# Mutations in an antibody Fv against a Microbispora YokE-like PH domain-containing protein

The target was a YokE-like PH domain-containing protein from Microbispora.

Target sequence: MPLPSTVRERCRPFLDPDEVLHYLFPAYTQGANFIFAVTDRTITILHCGAFNRDRPKGVYARLPRATRIGPVNTNLDPVFRCNGMGYRVDDQYVSTILAADAEIAGAPVLPPDPEWET

Starting Fv, numbered sequentially along each chain: VH: QVQLVESGGGLVQPGGSLRLSCAASGLTFNDDSMNWVRQAPGKGLEWVSVIDYDGYTNYADSVKGRFTISRHNSKNTLYLEMNSLRPEDTAVYYCARGEQGDDQYSFVWGQGTTVTVSS VL: DIQLTQSPSSLSASVGDRVTITCQASQDLEFDLNWYQQKPGKAPKLLIYDVDLSATGVPSRFSASGSGTDFTFTISSLQPEDIATYYCQHDGSLFTPTRTFGGGTKVEIK

Computed backbone of the complex, before any changes:
């Protein structure tokens, strides 16, 4: 499911006023909750803490838009590695990550994962 | 009508063990965090442990290594296994369900079960 | 672990008085502090979340403010039904989630 518009509004203060938000998805690791905000300029990773998964508390990392988020390993629950951290993501957002990576100008088809490129 | 009912409290000697249960009705555990919070006689609230919807657990430093939180989703029951009990563990123990909502950030609480650790 | 220090530990005030309770954190909490009311023999009830946001149905006489390490809870006009113990509470740091409570402030009517 896409995140509600109220969650989008809670994320806006952590972005530059003129950034265009394209994708928004939650991700998780070891009881910590994050929201990935993919804009026309950045990938901004917001942390939410353990208990209120819909309320960002601050910026965990801000990455250049050209940073790849995937590949997503779907052998078990979907996981990806980004900015030196492993994240779990709900199945419904795997296609969101693929879409975000596909929009990087000049980017190759998703980097080789044995399940994805043969 | 969501209700949480704790049980399993009682009198136990120092070094002893107890297992507390929290039975839930009118809800499923799948989407919520479950917590144990205790309150010693005449004292304030002290968080004890959490188990999150995906099975992640955490504990207060005062109980790490002695207490184990778990749940059984098909029984809608939360457990706290308490070992190596000490007199300072004497308290009313509440289970609490964390509610996730757009504008709510609180617990639904049970009525508590009393644990007394005394020789 | 983050510690929360409430002041005062108890207070006595008249109906209609303004009551102020403080909570000091051992680390910067930003927007991660809540306030609970516990009446004798009852489970705690959330009043204020995320520093200054009122929970649904909470009377307007209850308010809170603060930032960083210093937080304040106010009852603008104390009522007889406000006799309770009030707790500040936070959810811990990133990767070490907890639900730490302050020591509490007992409010009584003179």

All structures and binding effects described here were predicted by computation, not measured.

## Heavy-chain D54Y

Heavy-chain D54, in CDR-H2, lay against target R88. In predicted binding, the D54Y variant was improved, and it became the parent, the design on which further mutations were made. The tyrosine kept the R88 contact, met target Y28 and hydrogen-bonded to target D90, while heavy-chain D52 gained a hydrogen bond to Y28. A large ring with a polar tip probably covered this patch better than a short carboxylate.

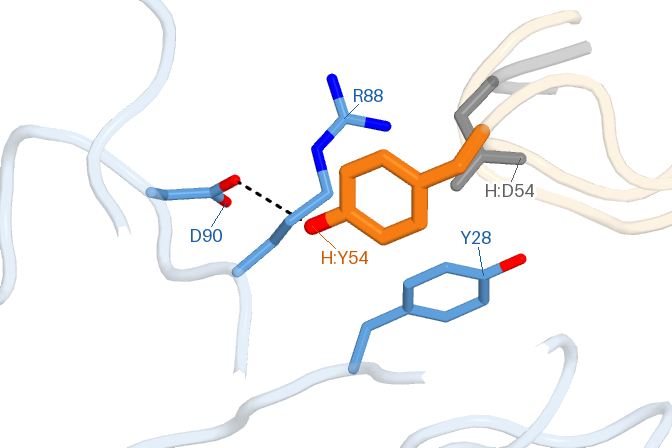
Heavy-chain D54Y, with the old side chain in gray, the new one in orange, and target Y28, R88 and D90 in blue. These views use one predicted model apiece and draw its polar contacts as dashes; the text follows the consensus of the predictions, so the two can differ.

## Heavy-chain V50W and light-chain Y49E

Heavy-chain V50 touched target F51, and light-chain Y49, a framework residue, rested on target R55. The pair amounted to a predicted downgrade, and the parent was kept. The candidate could not be placed reliably on the target. Crowding by tryptophan or loss of the tyrosine ring may have been responsible.

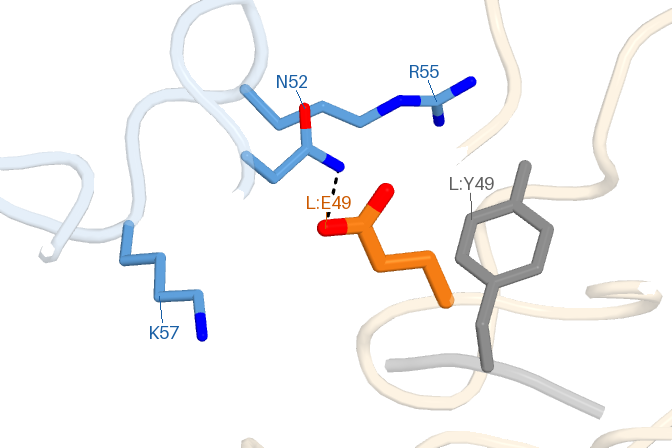
Light-chain Y49E with target N52, R55 and K57.

## Light-chain T98F

Light-chain T98, in CDR-L3, only grazed target F51. With T98F installed, the Fv was predicted to be an inferior binder. No dependable complex emerged, so contacts could not explain the loss.

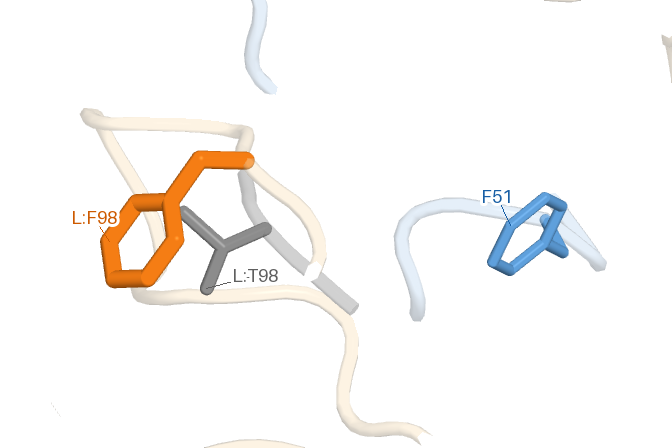
Light-chain T98F beside target F51.

## Heavy-chain Y54T and light-chain F95Y

Heavy-chain Y54 engaged target Y28, R88 and D90, while light-chain F95, in CDR-L3, sat among target Q30, A32, F34 and M85. When both mutations were applied, binding was expected to weaken sharply, and the binding geometry became uncertain. Threonine probably lacked the reach of tyrosine, and the added light-chain hydroxyl may have suited a largely nonpolar patch poorly.

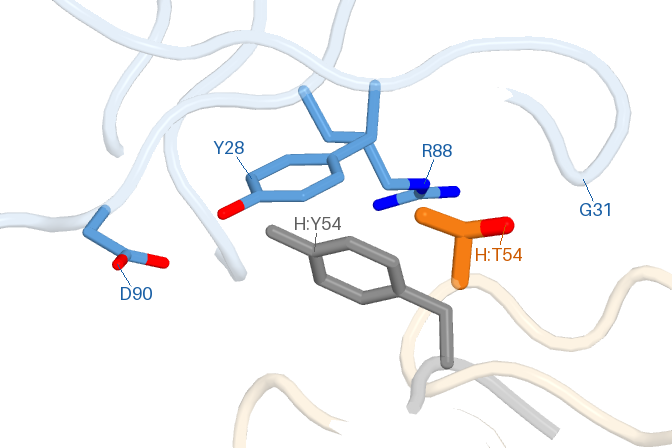
Heavy-chain Y54T with target Y28, G31, R88 and D90.

## Light-chain D50W and F95Y

Light-chain D50, in CDR-L2, formed salt bridges with target R55 and K57, and light-chain F95 occupied the patch around target F34. Modelled binding of the double variant was severely impaired, with no credible placement. Tryptophan could not replace the salt bridges, although F95Y may have contributed as well.

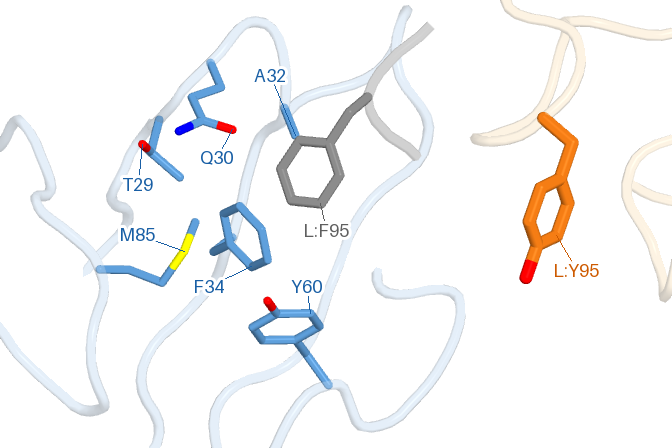
Light-chain F95Y laid onto the parent's pose, with target T29, Q30, A32, F34, Y60 and M85.

## Light-chain D91S

Light-chain D91, in CDR-L3, bordered target F51. Serine there counted as a downgrade to computed binding and left the pose unresolved. The size or charge of aspartate may have helped to shape the pocket around F51.

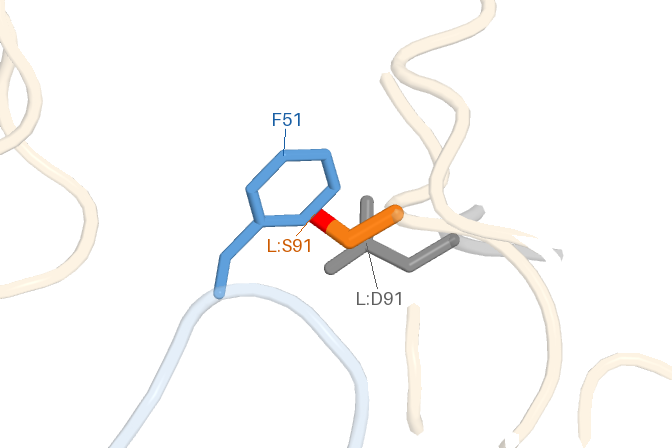
Light-chain D91S next to target F51.

## Heavy-chain V50P and Y105F

Heavy-chain V50 contacted target F51, and heavy-chain Y105, in CDR-H3, lay along target R55 and hydrogen-bonded to it. With both mutations installed, the Fv was a far inferior binder in the prediction, and its orientation was unsettled. Proline may have distorted the start of CDR-H2, and phenylalanine lacked the hydrogen-bonding hydroxyl, but these effects were not separated.

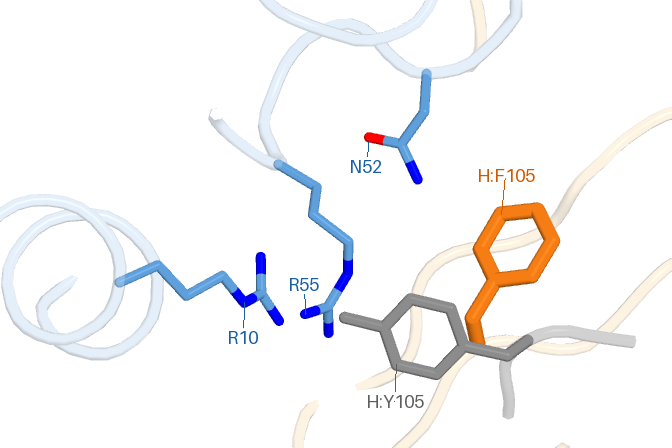
Heavy-chain Y105F superimposed on the parent's pose, with target R10, N52 and R55.

## Heavy-chain Q100N and light-chain R99L

Heavy-chain Q100, in CDR-H3, brushed target N52 and D54, and light-chain R99, in CDR-L3, pressed on target F51. When the two were mutated, binding was expected to strengthen, and this candidate became the parent.

The asparagine settled against target N52, and the leucine kept the F51 contact. Heavy-chain Y105 and F107 also closed on F51, while light-chain F31 left target C48 and G49. A less charged enclosure plausibly suited the target's phenyl ring, though neither mutation could be credited alone.

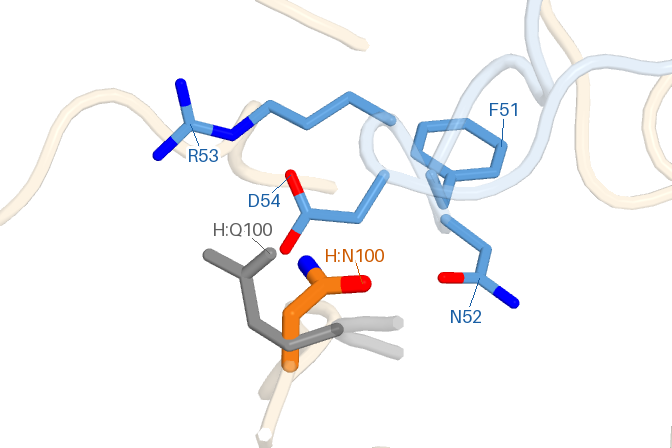
Heavy-chain Q100N with target F51, N52, R53 and D54.

## Heavy-chain Y53R

Heavy-chain Y53, in CDR-H2, had no persistent contact with the target. Predicted binding of the Y53R variant was improved, and the mutation was carried forward. The arginine hydrogen-bonded to target N33 and lay against target R53. These new contacts apparently outweighed the proximity of like charges.

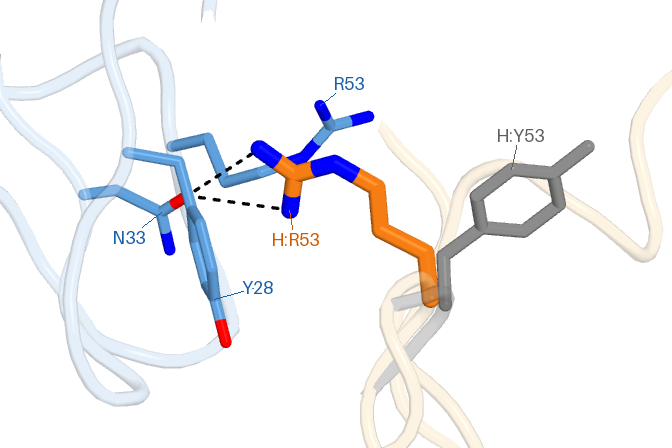
Heavy-chain Y53R with target Y28, N33 and R53.

## Heavy-chain D52E and light-chain D91V

Heavy-chain D52 touched and hydrogen-bonded to target Y28, and light-chain D91 flanked target F51. Together the mutations were a major downgrade to predicted binding. Valine still met F51, but glutamate left Y28 and only skimmed target G31, A50 and F51. Heavy-chain R53 traded target N33 and R53 for a salt bridge with target D90. The longer acid may have disturbed CDR-H2, although valine could have shared the blame.

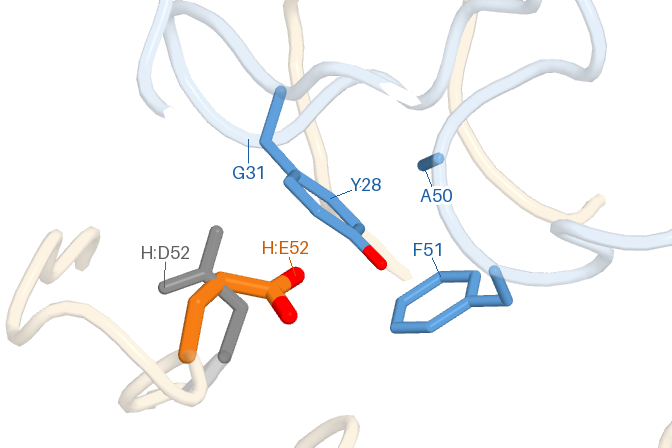
Heavy-chain D52E with target Y28, G31, A50 and F51.

## Heavy-chain D52N and Y54E

Heavy-chain D52 and Y54 both contacted target Y28, and Y54 also covered target R88. With D52N and Y54E in place, the Fv was modelled as a much poorer binder. Glutamate formed a salt bridge with R88, but neither new residue held Y28, and heavy-chain R53 lost target N33 and R53. Charge pairing seemed a poor substitute for the contacts surrendered.

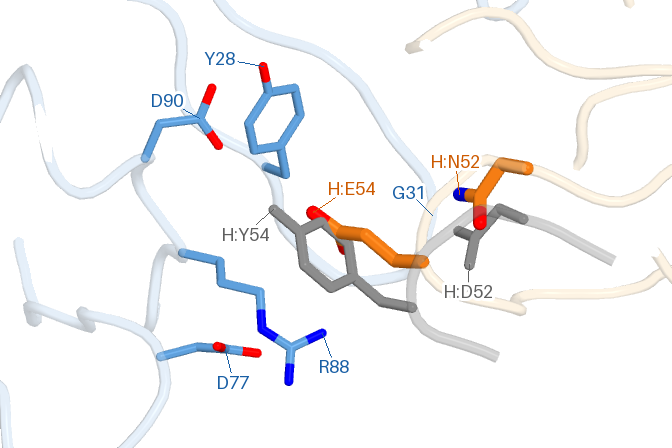
Heavy-chain D52N and Y54E with target Y28, G31, D77, R88 and D90.

## Light-chain F31L and D91A

Light-chain F31, in CDR-L1, made no stable target contact, whereas light-chain D91 adjoined target F51. When both were replaced, computed binding weakened greatly. Leucine likewise found no steady partner, and alanine still reached F51. However, heavy-chain N35 lost F51, and hydrogen bonds from heavy-chain D31 and R53 to the target disappeared, suggesting an indirect effect across the interface.

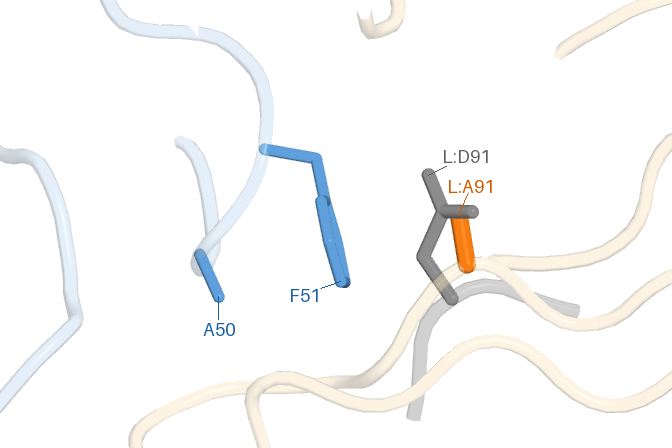
Light-chain D91A with target A50 and F51.

## Heavy-chain Y56R

Heavy-chain Y56, in CDR-H2, rested on target Q30 and G31. In predicted binding, the Y56R variant was badly impaired, and no trustworthy pose was obtained. A flat ring probably fitted the exposed backbone at glycine better than a flexible, charged chain.

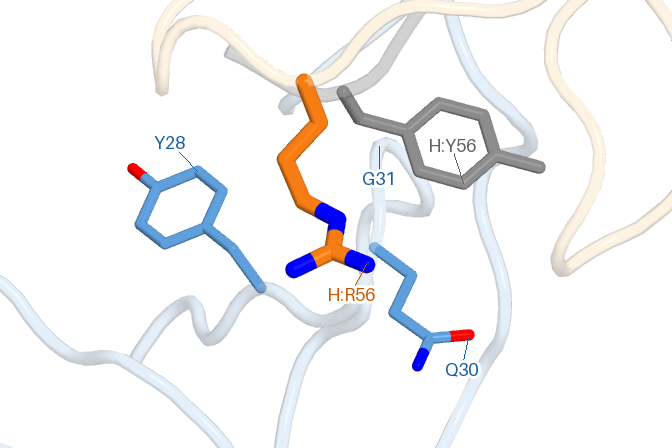
Heavy-chain Y56R with target Y28, Q30 and G31.

## Light-chain D50E

Light-chain D50 paired with target R55 and K57. D50E was roughly neutral for modelled binding and was not adopted. Glutamate kept the R55 salt bridge and leaned on that residue, while the K57 bridge and the contact of light-chain L53 with R55 lapsed. Retaining a negative charge may have mattered more than side-chain length.

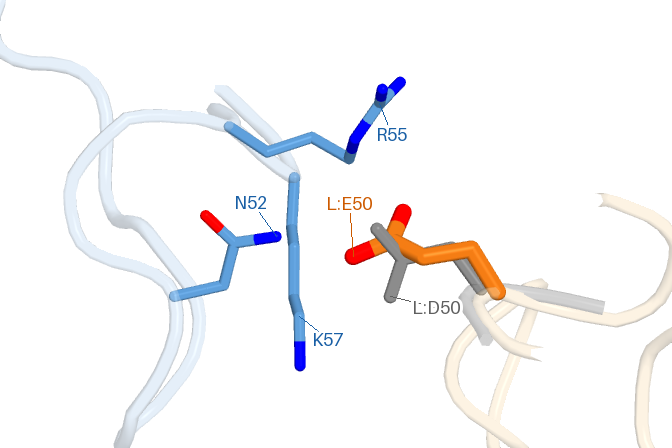
Light-chain D50E with target N52, R55 and K57.

## Light-chain P97N

Light-chain P97, in CDR-L3, made only glancing contact with target G31, A50 and F51. With P97N installed, the Fv was predicted to be a far inferior binder. Asparagine hydrogen-bonded to the G31 backbone, but heavy-chain R53 lost target N33 and R53, and light-chain L53 lost target R55. Proline's restraint on the loop was perhaps worth more than the new bond.

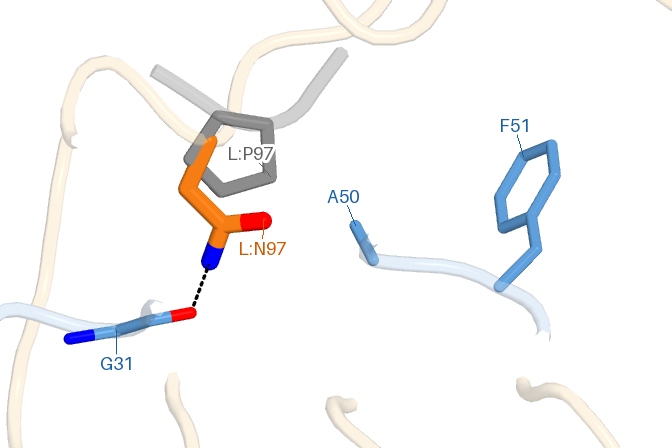
Light-chain P97N with target G31, A50 and F51.

## Light-chain Y49Q and F95H

Light-chain Y49 lightly touched target N52, and light-chain F95 nestled among target Q30, A32, F34, Y60 and M85. When these mutations were applied, binding was expected to fall steeply, and the complex was poorly defined. Histidine was plausibly too polar for this patch, though a cost from Y49Q could not be excluded.

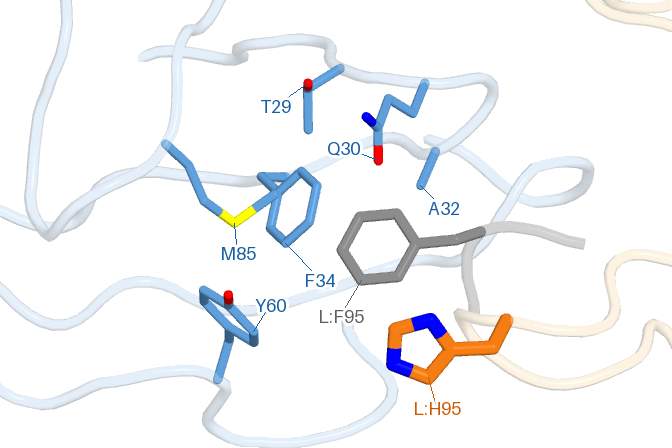
Light-chain F95H with target T29, Q30, A32, F34, Y60 and M85.

## Heavy-chain D102P and light-chain T98R

Heavy-chain D102, in CDR-H3, had no consistent target partner, and light-chain T98 scarcely reached target F51. Predicted binding of this variant was improved, and both mutations were retained.

The backbone at heavy-chain P102 hydrogen-bonded to target T6 and R10, both helical residues, while light-chain R98 remained marginal to F51. Heavy-chain R53 gave up target N33, took over target Y28 from heavy-chain D52, and formed a salt bridge with target D90. Proline may have set CDR-H3 in a favorable shape, but its contribution was not isolated.

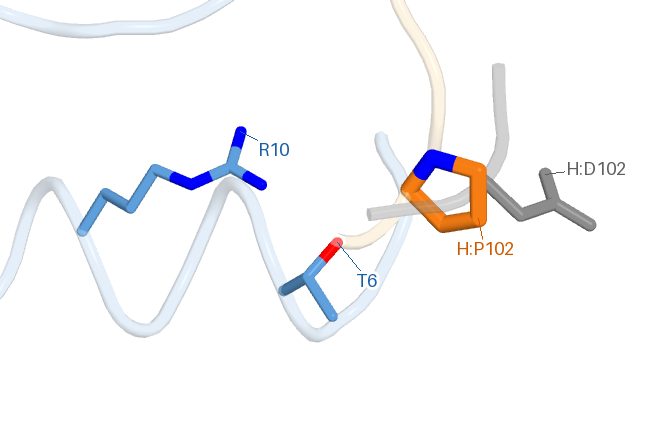
Heavy-chain D102P with target T6 and R10.

## Combined mutations and target preferences

The best design carried heavy-chain Y53R, D54Y, Q100N and D102P with light-chain T98R and R99L. It was predicted to bind far better than the starting Fv, and its interface was modelled with confidence.

Final Fv: VH: QVQLVESGGGLVQPGGSLRLSCAASGLTFNDDSMNWVRQAPGKGLEWVSVIDRYGYTNYADSVKGRFTISRHNSKNTLYLEMNSLRPEDTAVYYCARGENGPDQYSFVWGQGTTVTVSS VL: DIQLTQSPSSLSASVGDRVTITCQASQDLEFDLNWYQQKPGKAPKLLIYDVDLSATGVPSRFSASGSGTDFTFTISSLQPEDIATYYCQHDGSLFTPRLTFGGGTKVEIK

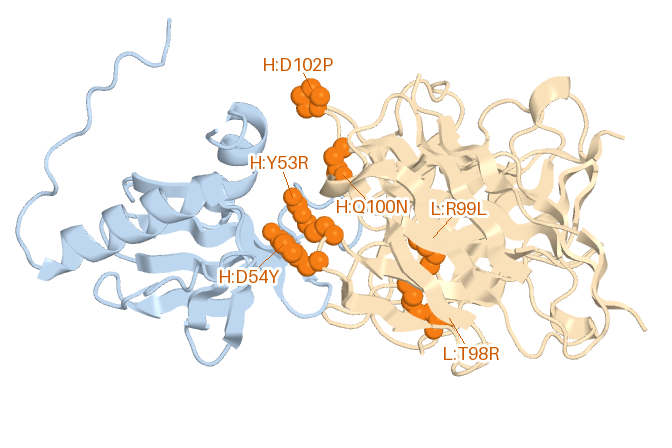
The final complex, with the target in pale blue, the binder in pale orange and side chains that differ from the start as orange spheres.

The predictions favored enclosing target F51 with nonpolar and aromatic side chains, namely heavy-chain V50, Y105 and F107 and light-chain L99, alongside the small polar heavy-chain S33, N35 and N100 and light-chain D91. Light-chain L94 and F95 supplied hydrophobic cover for the patch around target A32, F34 and Y60.

In CDR-H2, they favored tyrosine at heavy-chain 54 against target Y28, R88 and D90, tyrosine at heavy-chain 56 over target Q30 and G31, and arginine at heavy-chain 53. Acids at light-chain 32 and 50 complemented the basic target loop bearing R55 and K57. Proline was preferred to asparagine at light-chain 97, and proline at heavy-chain 102 belonged to a favorable pair.

The clearest changes to avoid were those predicted to cost binding on their own: heavy-chain Y56R and light-chain D91S, P97N and T98F. More polar rings at light-chain 95, loss of the ring at heavy-chain 54 or light-chain 49, and replacement of heavy-chain V50 or D52 were also disfavored, although those candidates each carried a second mutation. A new salt bridge or hydrogen bond did not by itself ensure better predicted binding.